# Designing a nanobody against a plant transcription repressor

The target is a transcription repressor from a monocot (Liliopsida), possibly just one domain of it. Its binding site is a largely hydrophobic helical surface, bordered by charged residues and a loop.

Target sequence: MEEAKPETGIEESITMSISSEDPYQDFRASMEEMVVAHELREWHSLQELLHCYLRLNERKNHKVIMLAFVDLLMQLMEMEKEV

Starting nanobody: QVQLVESGGGSVQAGGSLRLSCAASGKTSGIGLFGWFRQAPGKEREGVAALLLSDGFKYYADSVKGRFTVSLDNAKNTVYLQMNSLKPEDTALYYCAALASVSGGKKGNGVKTYWGQGTQVTVSA

Computed backbone of the complex, before any changes:
């Protein structure tokens, strides 16, 4: 039978498709989209985003989620070019 | 207003080890993530390792996993990068960086990145 689908667009964006061949890339792209779409620019907002991903996804994906989150933060650091 | 000062770079032969240090000063209480980056001549700067302060999660690029270890000494506000089994391709200028909360200013700018000046690591065959 087919996989259960999330009910909302936000939850669908955060919840990884079980059939994904590259969960890391899917989480990474999803997180970046959420940061851009919601203009997340504060530490607590970035932490809340992480916690939403951890809450709405299975434990087997939590390490991949953490890796994607930290990689996103490092990319943000590079984008804030030195002044 | 965070200052970062790297030290510990130098020249070593392949297979050797070095320990980089990054001392943070100023308004360090707002730092949420320390990162180590490197830039080899003619290449873009790349992330190497990071430490997320909220839970101690450590991140490593695939190219250094198992060889490099990041750690923090809270008492000294100093982050370290232990680099073992060094290879010539690890030759680069290594930078410490910190992503920190900043008090509100212009709308939508609640984090800021601070960079050190870099420390050179050279690994000879």
């Amino acid at each position: 039978m087919e996989e259960a689908k999330p009910e909302t667009g936000i939850e669908e964006s955060i919840t990884m498709s079980i059939s994904s061949e590259d969960p890391y890339q899917d989480f990474r792209a999803s997180m970046e989209e959420m940061v851009v779409a919601h203009e997340l620019r504060e530490w607590h907002s970035l932490q809340e985003l992480l916690h939403c991903y951890l809450r709405l996804n299975e434990r087997k994906n939590h390490k991949v989620i953490m890796l994607a989150f930290v990689d996103l933060l490092m990319q943000l650091m590079e984008m804030e070019k030195e002044v | 207003q965070v200052q970062l000062v790297e030290s510990g770079g130098g020249s070593v032969q392949a297979g050797g080890s070095l320990r980089l240090s990054c001392a943070a000063s100023g308004k360090t209480s707002g730092i949420g993530l320390f990162g180590w980056f490197r830039q080899a001549p003619g290449k873009e700067r790349e992330g190497v390792a990071a430490l997320l302060l909220s839970d101690g999660f450590k991140y490593y690029a695939d190219s250094v996993k198992g060889r490099f270890t990041v750690s923090l000494d809270n008492a000294k506000n100093t982050v370290y990068l232990q680099m073992n089994s060094l290879k010539p391709e690890d030759t680069a200028l290594y930078y410490c960086a910190a992503l920190a909360s900043v008090s509100g200013g212009k709308k939508g700018n609640g984090v800021k990145t601070y960079w050190g000046q870099g420390t050179q690591v050279t690994v000879s065959a």

Numbering runs sequentially along each chain, without an antibody scheme. All structures and outcomes here are computed, and none has been tested experimentally. Each step makes substitutions in the binder and is compared with the best design so far, initially the starting nanobody.

## CDR2 and the base of CDR3

Step 1. Binder Y59 rests against target V70, D71 and M74 and hydrogen-bonds to D71. Would Y59->W make the binder better?

Result: Probably not; it looks worse. Tryptophan contacts target L67, V70 and M74 but loses D71, suggesting that tyrosine's hydroxyl is worth more than a larger ring.

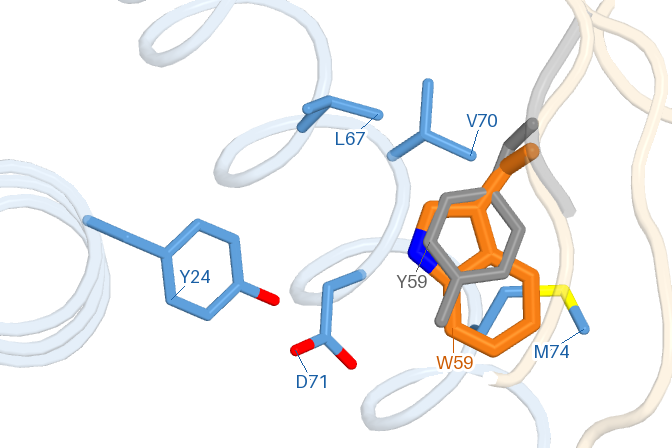
Y59->W near target L67, V70, D71 and M74, with the old side chain gray, the new one orange and target residues blue. Throughout, dashed lines are the polar contacts of just the one model drawn; the text follows the consensus of the predictions, so the two can differ.

Step 2. Binder A98 grazes target M77. Is the A98->L variant predicted to bind more strongly?

Result: No, far more weakly. Leucine still only grazes M77 and the binder shifts position, so the extra bulk may be hard to accommodate.

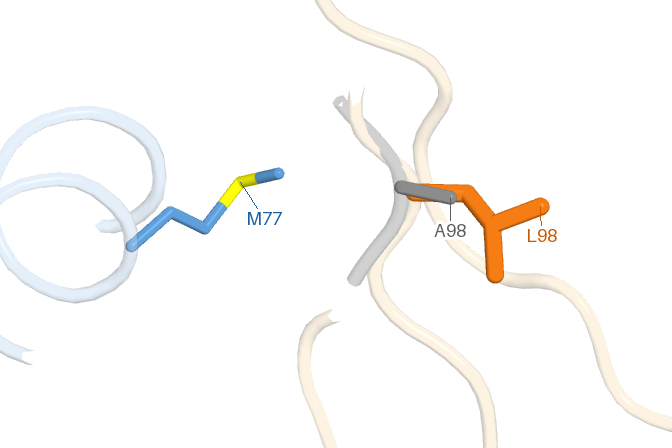
A98->L beside target M77.

Step 3. Binder S54 lightly touches target Q47. Is S54->G a predicted upgrade?

Result: No, it's a sideways move. Glycine makes no lasting contact, while binder D55 now meets target M66. The serine seems dispensable, but the starting design stays.

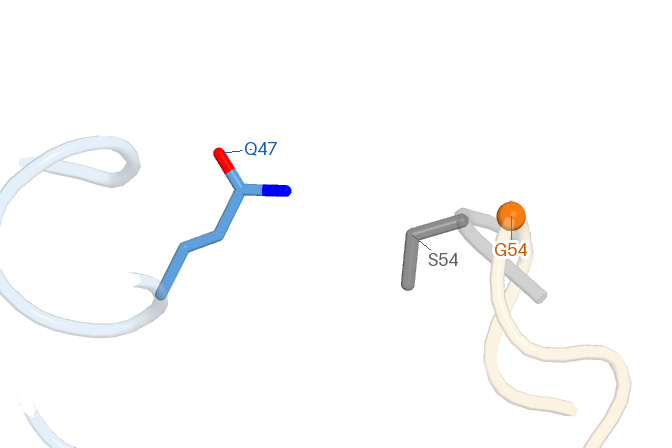
S54->G beside target Q47.

Step 4. Binder A97 brushes target M77. Would A97->M improve the binder?

Result: Probably not; it looks far worse, with no reliable placement on the target. As at position 98, there may be little room for a long side chain.

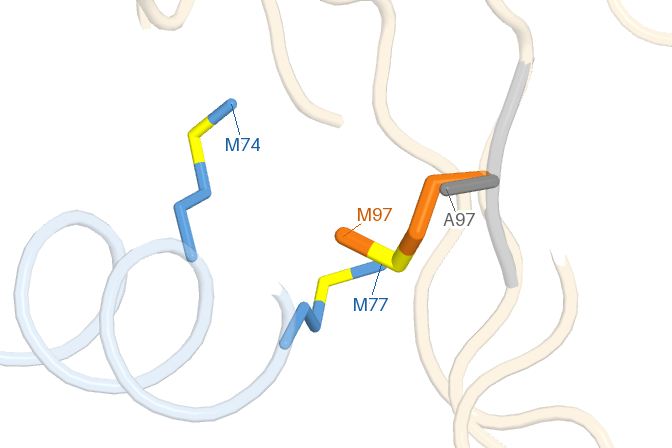
A97->M, overlaid on the earlier pose, with target M74 and M77.

## CDR3 and its neighbouring loops

Step 5. Binder L33 contacts target L73 and M77, and binder G110 grazes target R41 and E42. Binder V111 sits against target E42 and W43, with a backbone hydrogen bond to R41. Is L33->V + G110->R + V111->L a stronger binder?

Result: No, it is predicted to be much weaker. L111 keeps the backbone bond and reaches target L46, but V33 trades M77 for W43, and R110 puts positive charge near target R41. Binder Y59 also loses its bond to D71, and L52 and L99 lose some packing. Repulsion may contribute, though no substitution is isolated.

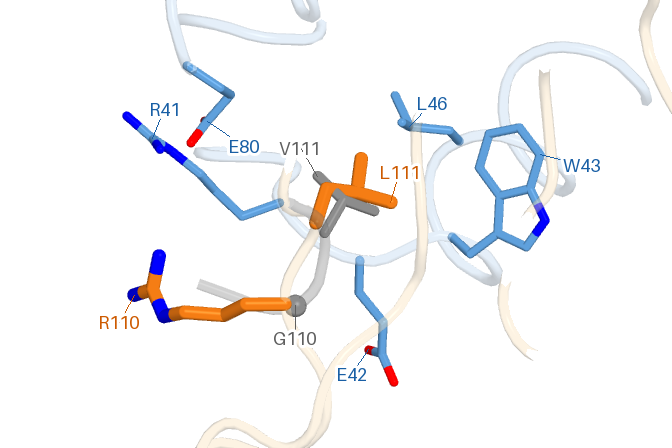
V111->L and G110->R with target R41, E42, W43, L46 and E80.

Step 6. Binder G108, in CDR3, has no persistent target contact. Is G108->P an upgrade for binding?

Result: No, the prediction is about level, so glycine stays. Proline skims target E42, and the salt bridge from binder R45 to target E78 disappears without evident net cost.

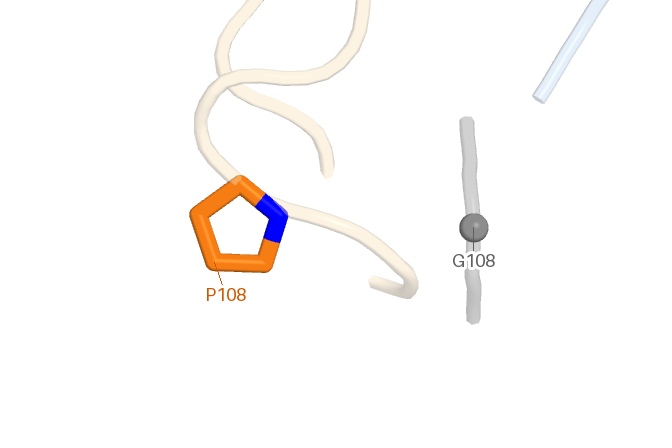
G108->P, with the old binder overlaid on the new pose and no target residue near enough to draw.

Step 7. Binder F57 covers target M66, L67 and V70. Binder Y59 bonds to target D71 beside V70 and M74, and binder A98 grazes target M77. Would F57->N + Y59->W + A98->M help?

Result: Probably not; it looks far worse and has no dependable pose. Asparagine removes a ring from a hydrophobic patch, but tryptophan at 59 and bulk at 98 have each fared poorly already, so blame cannot be apportioned.

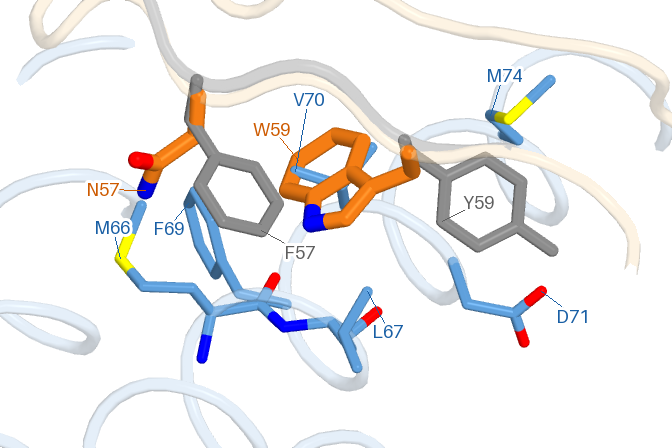
Y59->W and F57->N, overlaid on the earlier pose, with target M66, L67, V70, D71 and M74.

Step 8. Binder L52 nestles against target W43 and V70. Is the L52->F variant a stronger binder?

Result: No, its predicted binding is far weaker. The ring touches target W43, L50, M66 and F69 but loses V70. Shape seems to matter more here than added hydrophobic surface.

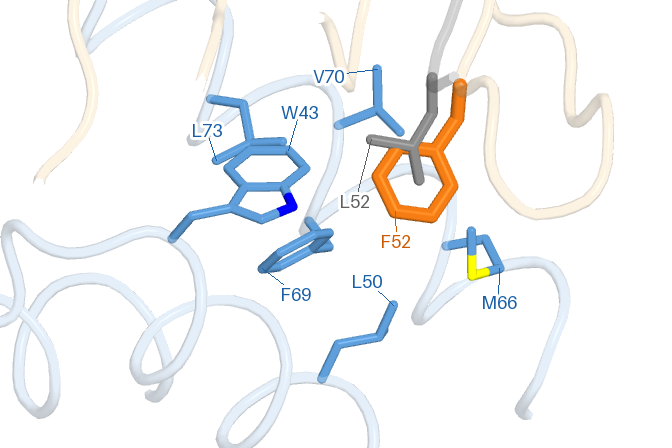
L52->F among target W43, L50, M66, F69 and V70.

## The target's R41 loop and helical face

Step 9. Binder V111 lies against target E42 and W43 and bonds to the R41 backbone. Is V111->I an upgrade?

Result: Yes, it's a predicted upgrade, and I111 is carried forward. The contacts are unchanged and don't explain the gain. Isoleucine may fill the space better while keeping valine's branching next to the backbone.

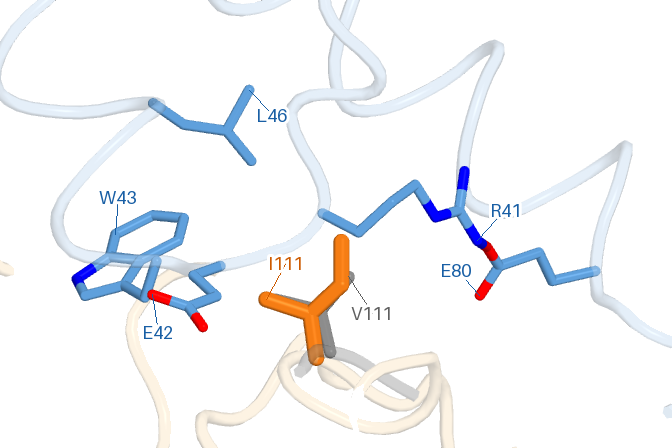
V111->I with target R41, E42, W43 and L46.

Step 10. Binder F57 covers target M66, L67 and V70, and binder L99 meets target W43, L73 and M77. Binder I111 holds target R41, E42 and W43. Would F57->W + L99->W + I111->N make the binder better?

Result: Probably not; it looks far worse, and its placement is uncertain. The tryptophans could crowd the interface, or asparagine could be too polar beside W43; this step cannot separate them.

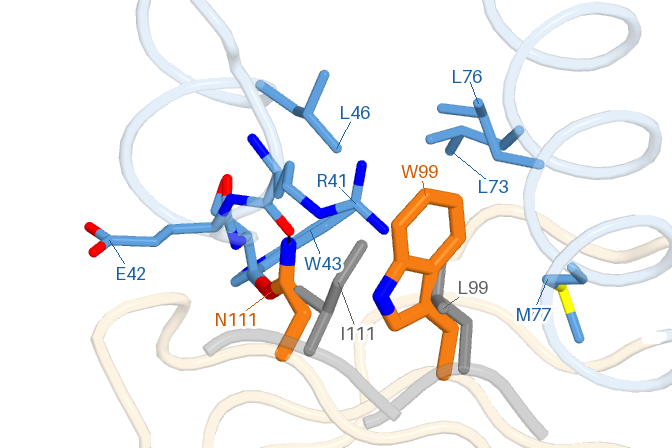
L99->W and I111->N with target R41, W43, L73 and M77.

Step 11. Binder A50 sits against target M74. Does A50->V give a stronger binder?

Result: No, it is expected to be much weaker, and no trustworthy pose emerges. The fit may be too tight even for valine.

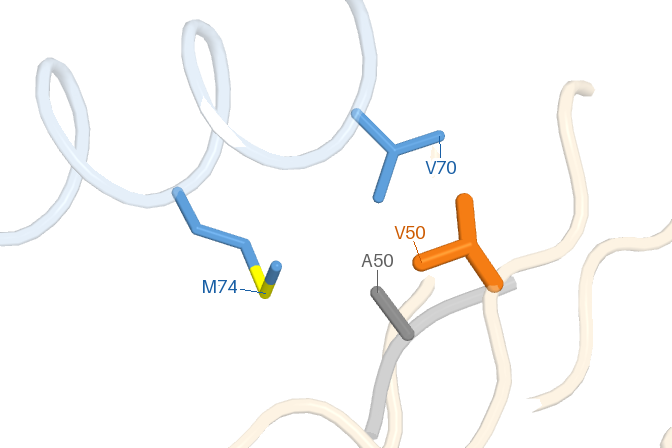
A50->V beside target V70 and M74.

Step 12. Binder G30 and G105 make no regular target contact, while binder G110 grazes target R41 and E42. Is G30->S + G105->A + G110->E an upgrade?

Result: Yes, the prediction improves, and all three are kept. E110 rests against target R41, binder I111 now reaches target L46, and S30 and A105 still lack steady contacts. Glutamate's negative charge may suit R41, and replacing glycines may steady the loops, but none can be credited alone.

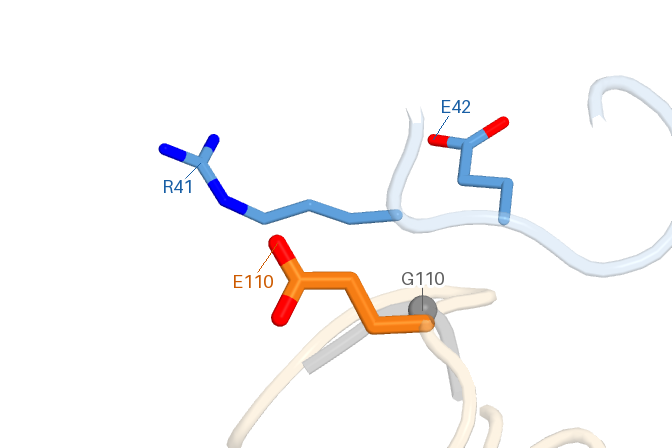
G110->E beside target R41 and E42.

Step 13. Binder I111 contacts target E42, W43 and L46 and bonds to the R41 backbone. Would I111->P improve the binder?

Result: Probably not; it looks far worse. Proline touches only R41, and the backbone bond is gone, plausibly because proline has no amide hydrogen. Binder S101 gains target W43, but binder R45 loses target E78 and binder Y59 loses packing against target D71.

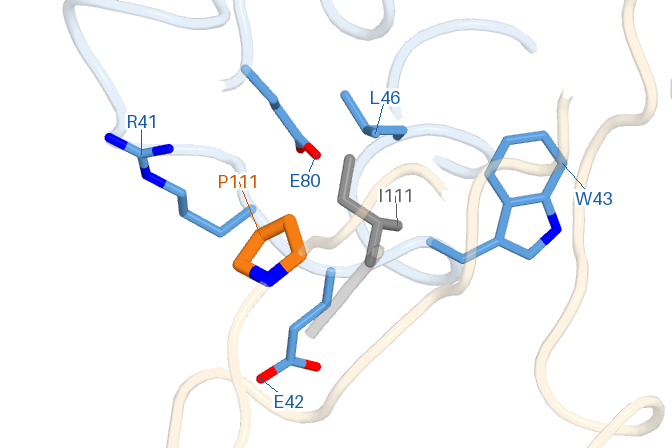
I111->P with target R41, E42, W43 and L46.

Step 14. Binder L99 meets target W43, L73 and M77, and binder S101 brushes W43. Binder I111 holds target R41, E42, W43 and L46. Is L99->V + S101->R + I111->Y a stronger binder?

Result: No, it is modelled as far weaker, without a credible pose. Valine may fall short of the helix, or arginine and tyrosine may crowd W43; the cause is unresolved.

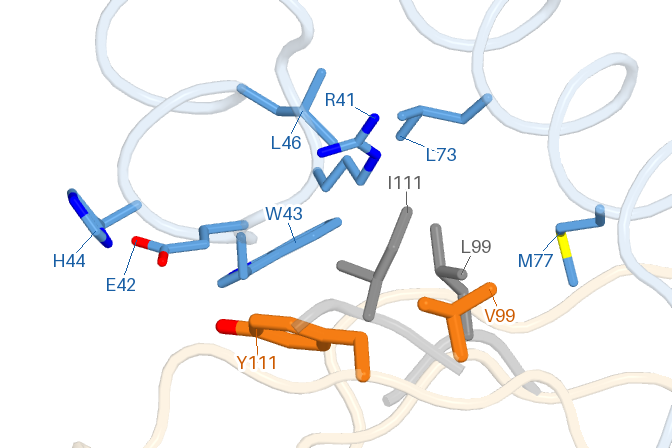
I111->Y and L99->V, overlaid on the earlier pose, with target R41, W43, L46, L73 and M77.

## Around target W43

Step 15. Binder G32, in CDR1, just reaches target W43. Is G32->V an upgrade?

Result: Yes, it's a predicted upgrade, and V32 is kept. Valine settles against W43, as does binder S101, while binder L99 lets go of it. A compact hydrophobic side chain probably covers ring surface that glycine cannot.

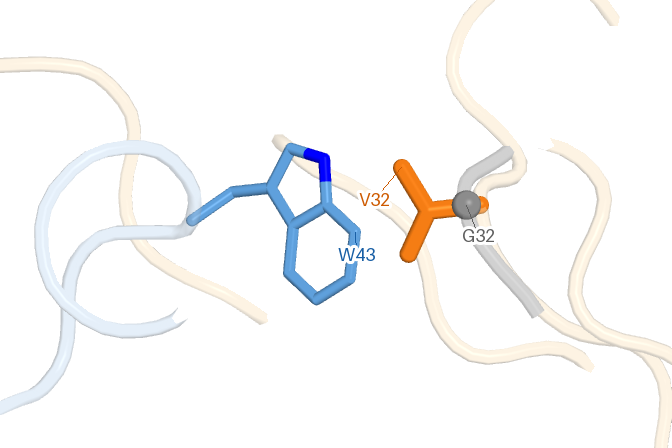
G32->V beside target W43.

Step 16. Binder L52 contacts target W43 and V70. Would L52->R make the binder better?

Result: Probably not; it looks far worse, with no convincing placement. Arginine brings charge into hydrophobic surroundings and, like phenylalanine, may be too large.

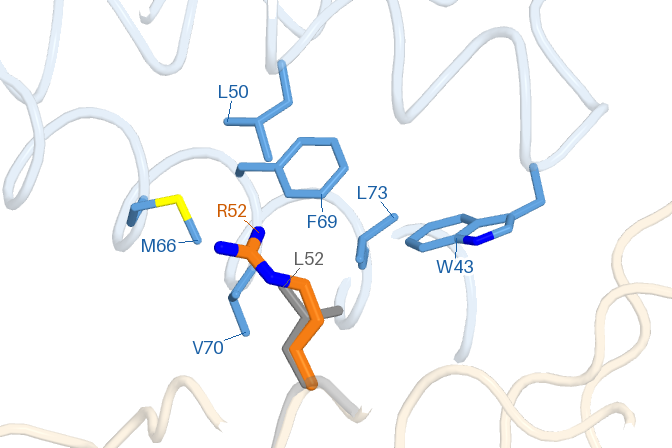
L52->R, overlaid on the earlier pose, with target W43, L50, M66, F69 and V70.

Step 17. Binder N109 forms a backbone hydrogen bond with target W43. Is the N109->S variant a stronger binder?

Result: No, it is predicted to bind about as well, so asparagine stays. Serine keeps the bond, which needs only main-chain atoms.

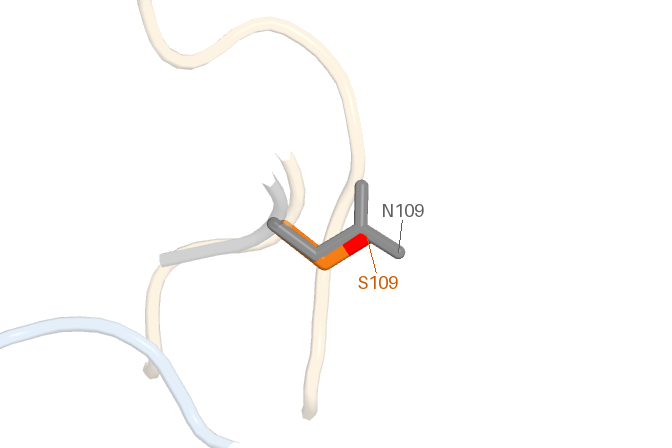
N109->S, with no target residue near enough to draw.

## What the predictions favor

The best design overall comes from step 15 and carries G30->S + G32->V + G105->A + G110->E + V111->I. It is predicted to bind far better than the start, with a confidently modelled interface.

Final nanobody: QVQLVESGGGSVQAGGSLRLSCAASGKTSSIVLFGWFRQAPGKEREGVAALLLSDGFKYYADSVKGRFTVSLDNAKNTVYLQMNSLKPEDTALYYCAALASVSGAKKGNEIKTYWGQGTQVTVSA

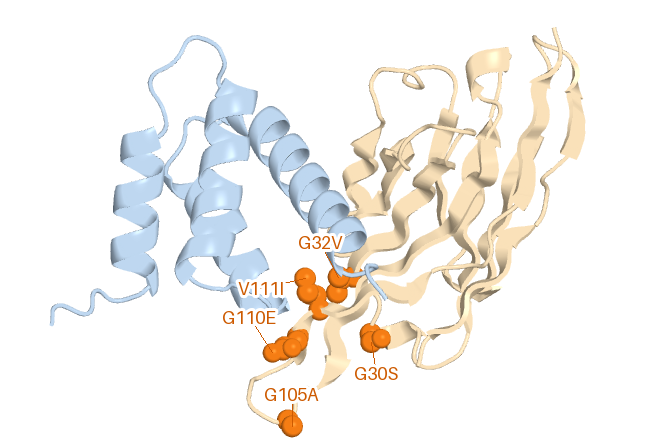
The final complex, with the target pale blue, the binder pale orange and side chains that differ from the start as orange spheres.

The predictions favor closely fitted hydrophobic side chains. Binder V32, L52 and I111 surround target W43, while binder L33, F37, A50, F57 and L99 cover the helical face from target M66 to M77.

Polar contacts line the edges. Binder Y59 hydrogen-bonds to target D71, binder T113 to target E80, and the backbones of binder 109 and 111 to target W43 and R41. Binder R45 pairs with target E78, though that salt bridge may be expendable. Glutamate at binder 110 is favored only as part of a group.

In the binder, the predictions argue against enlarging the alanines at 50, 97 and 98, and against phenylalanine or arginine at 52, tryptophan at 59 and proline at 111. More tentatively, they discourage positive charge beside target R41.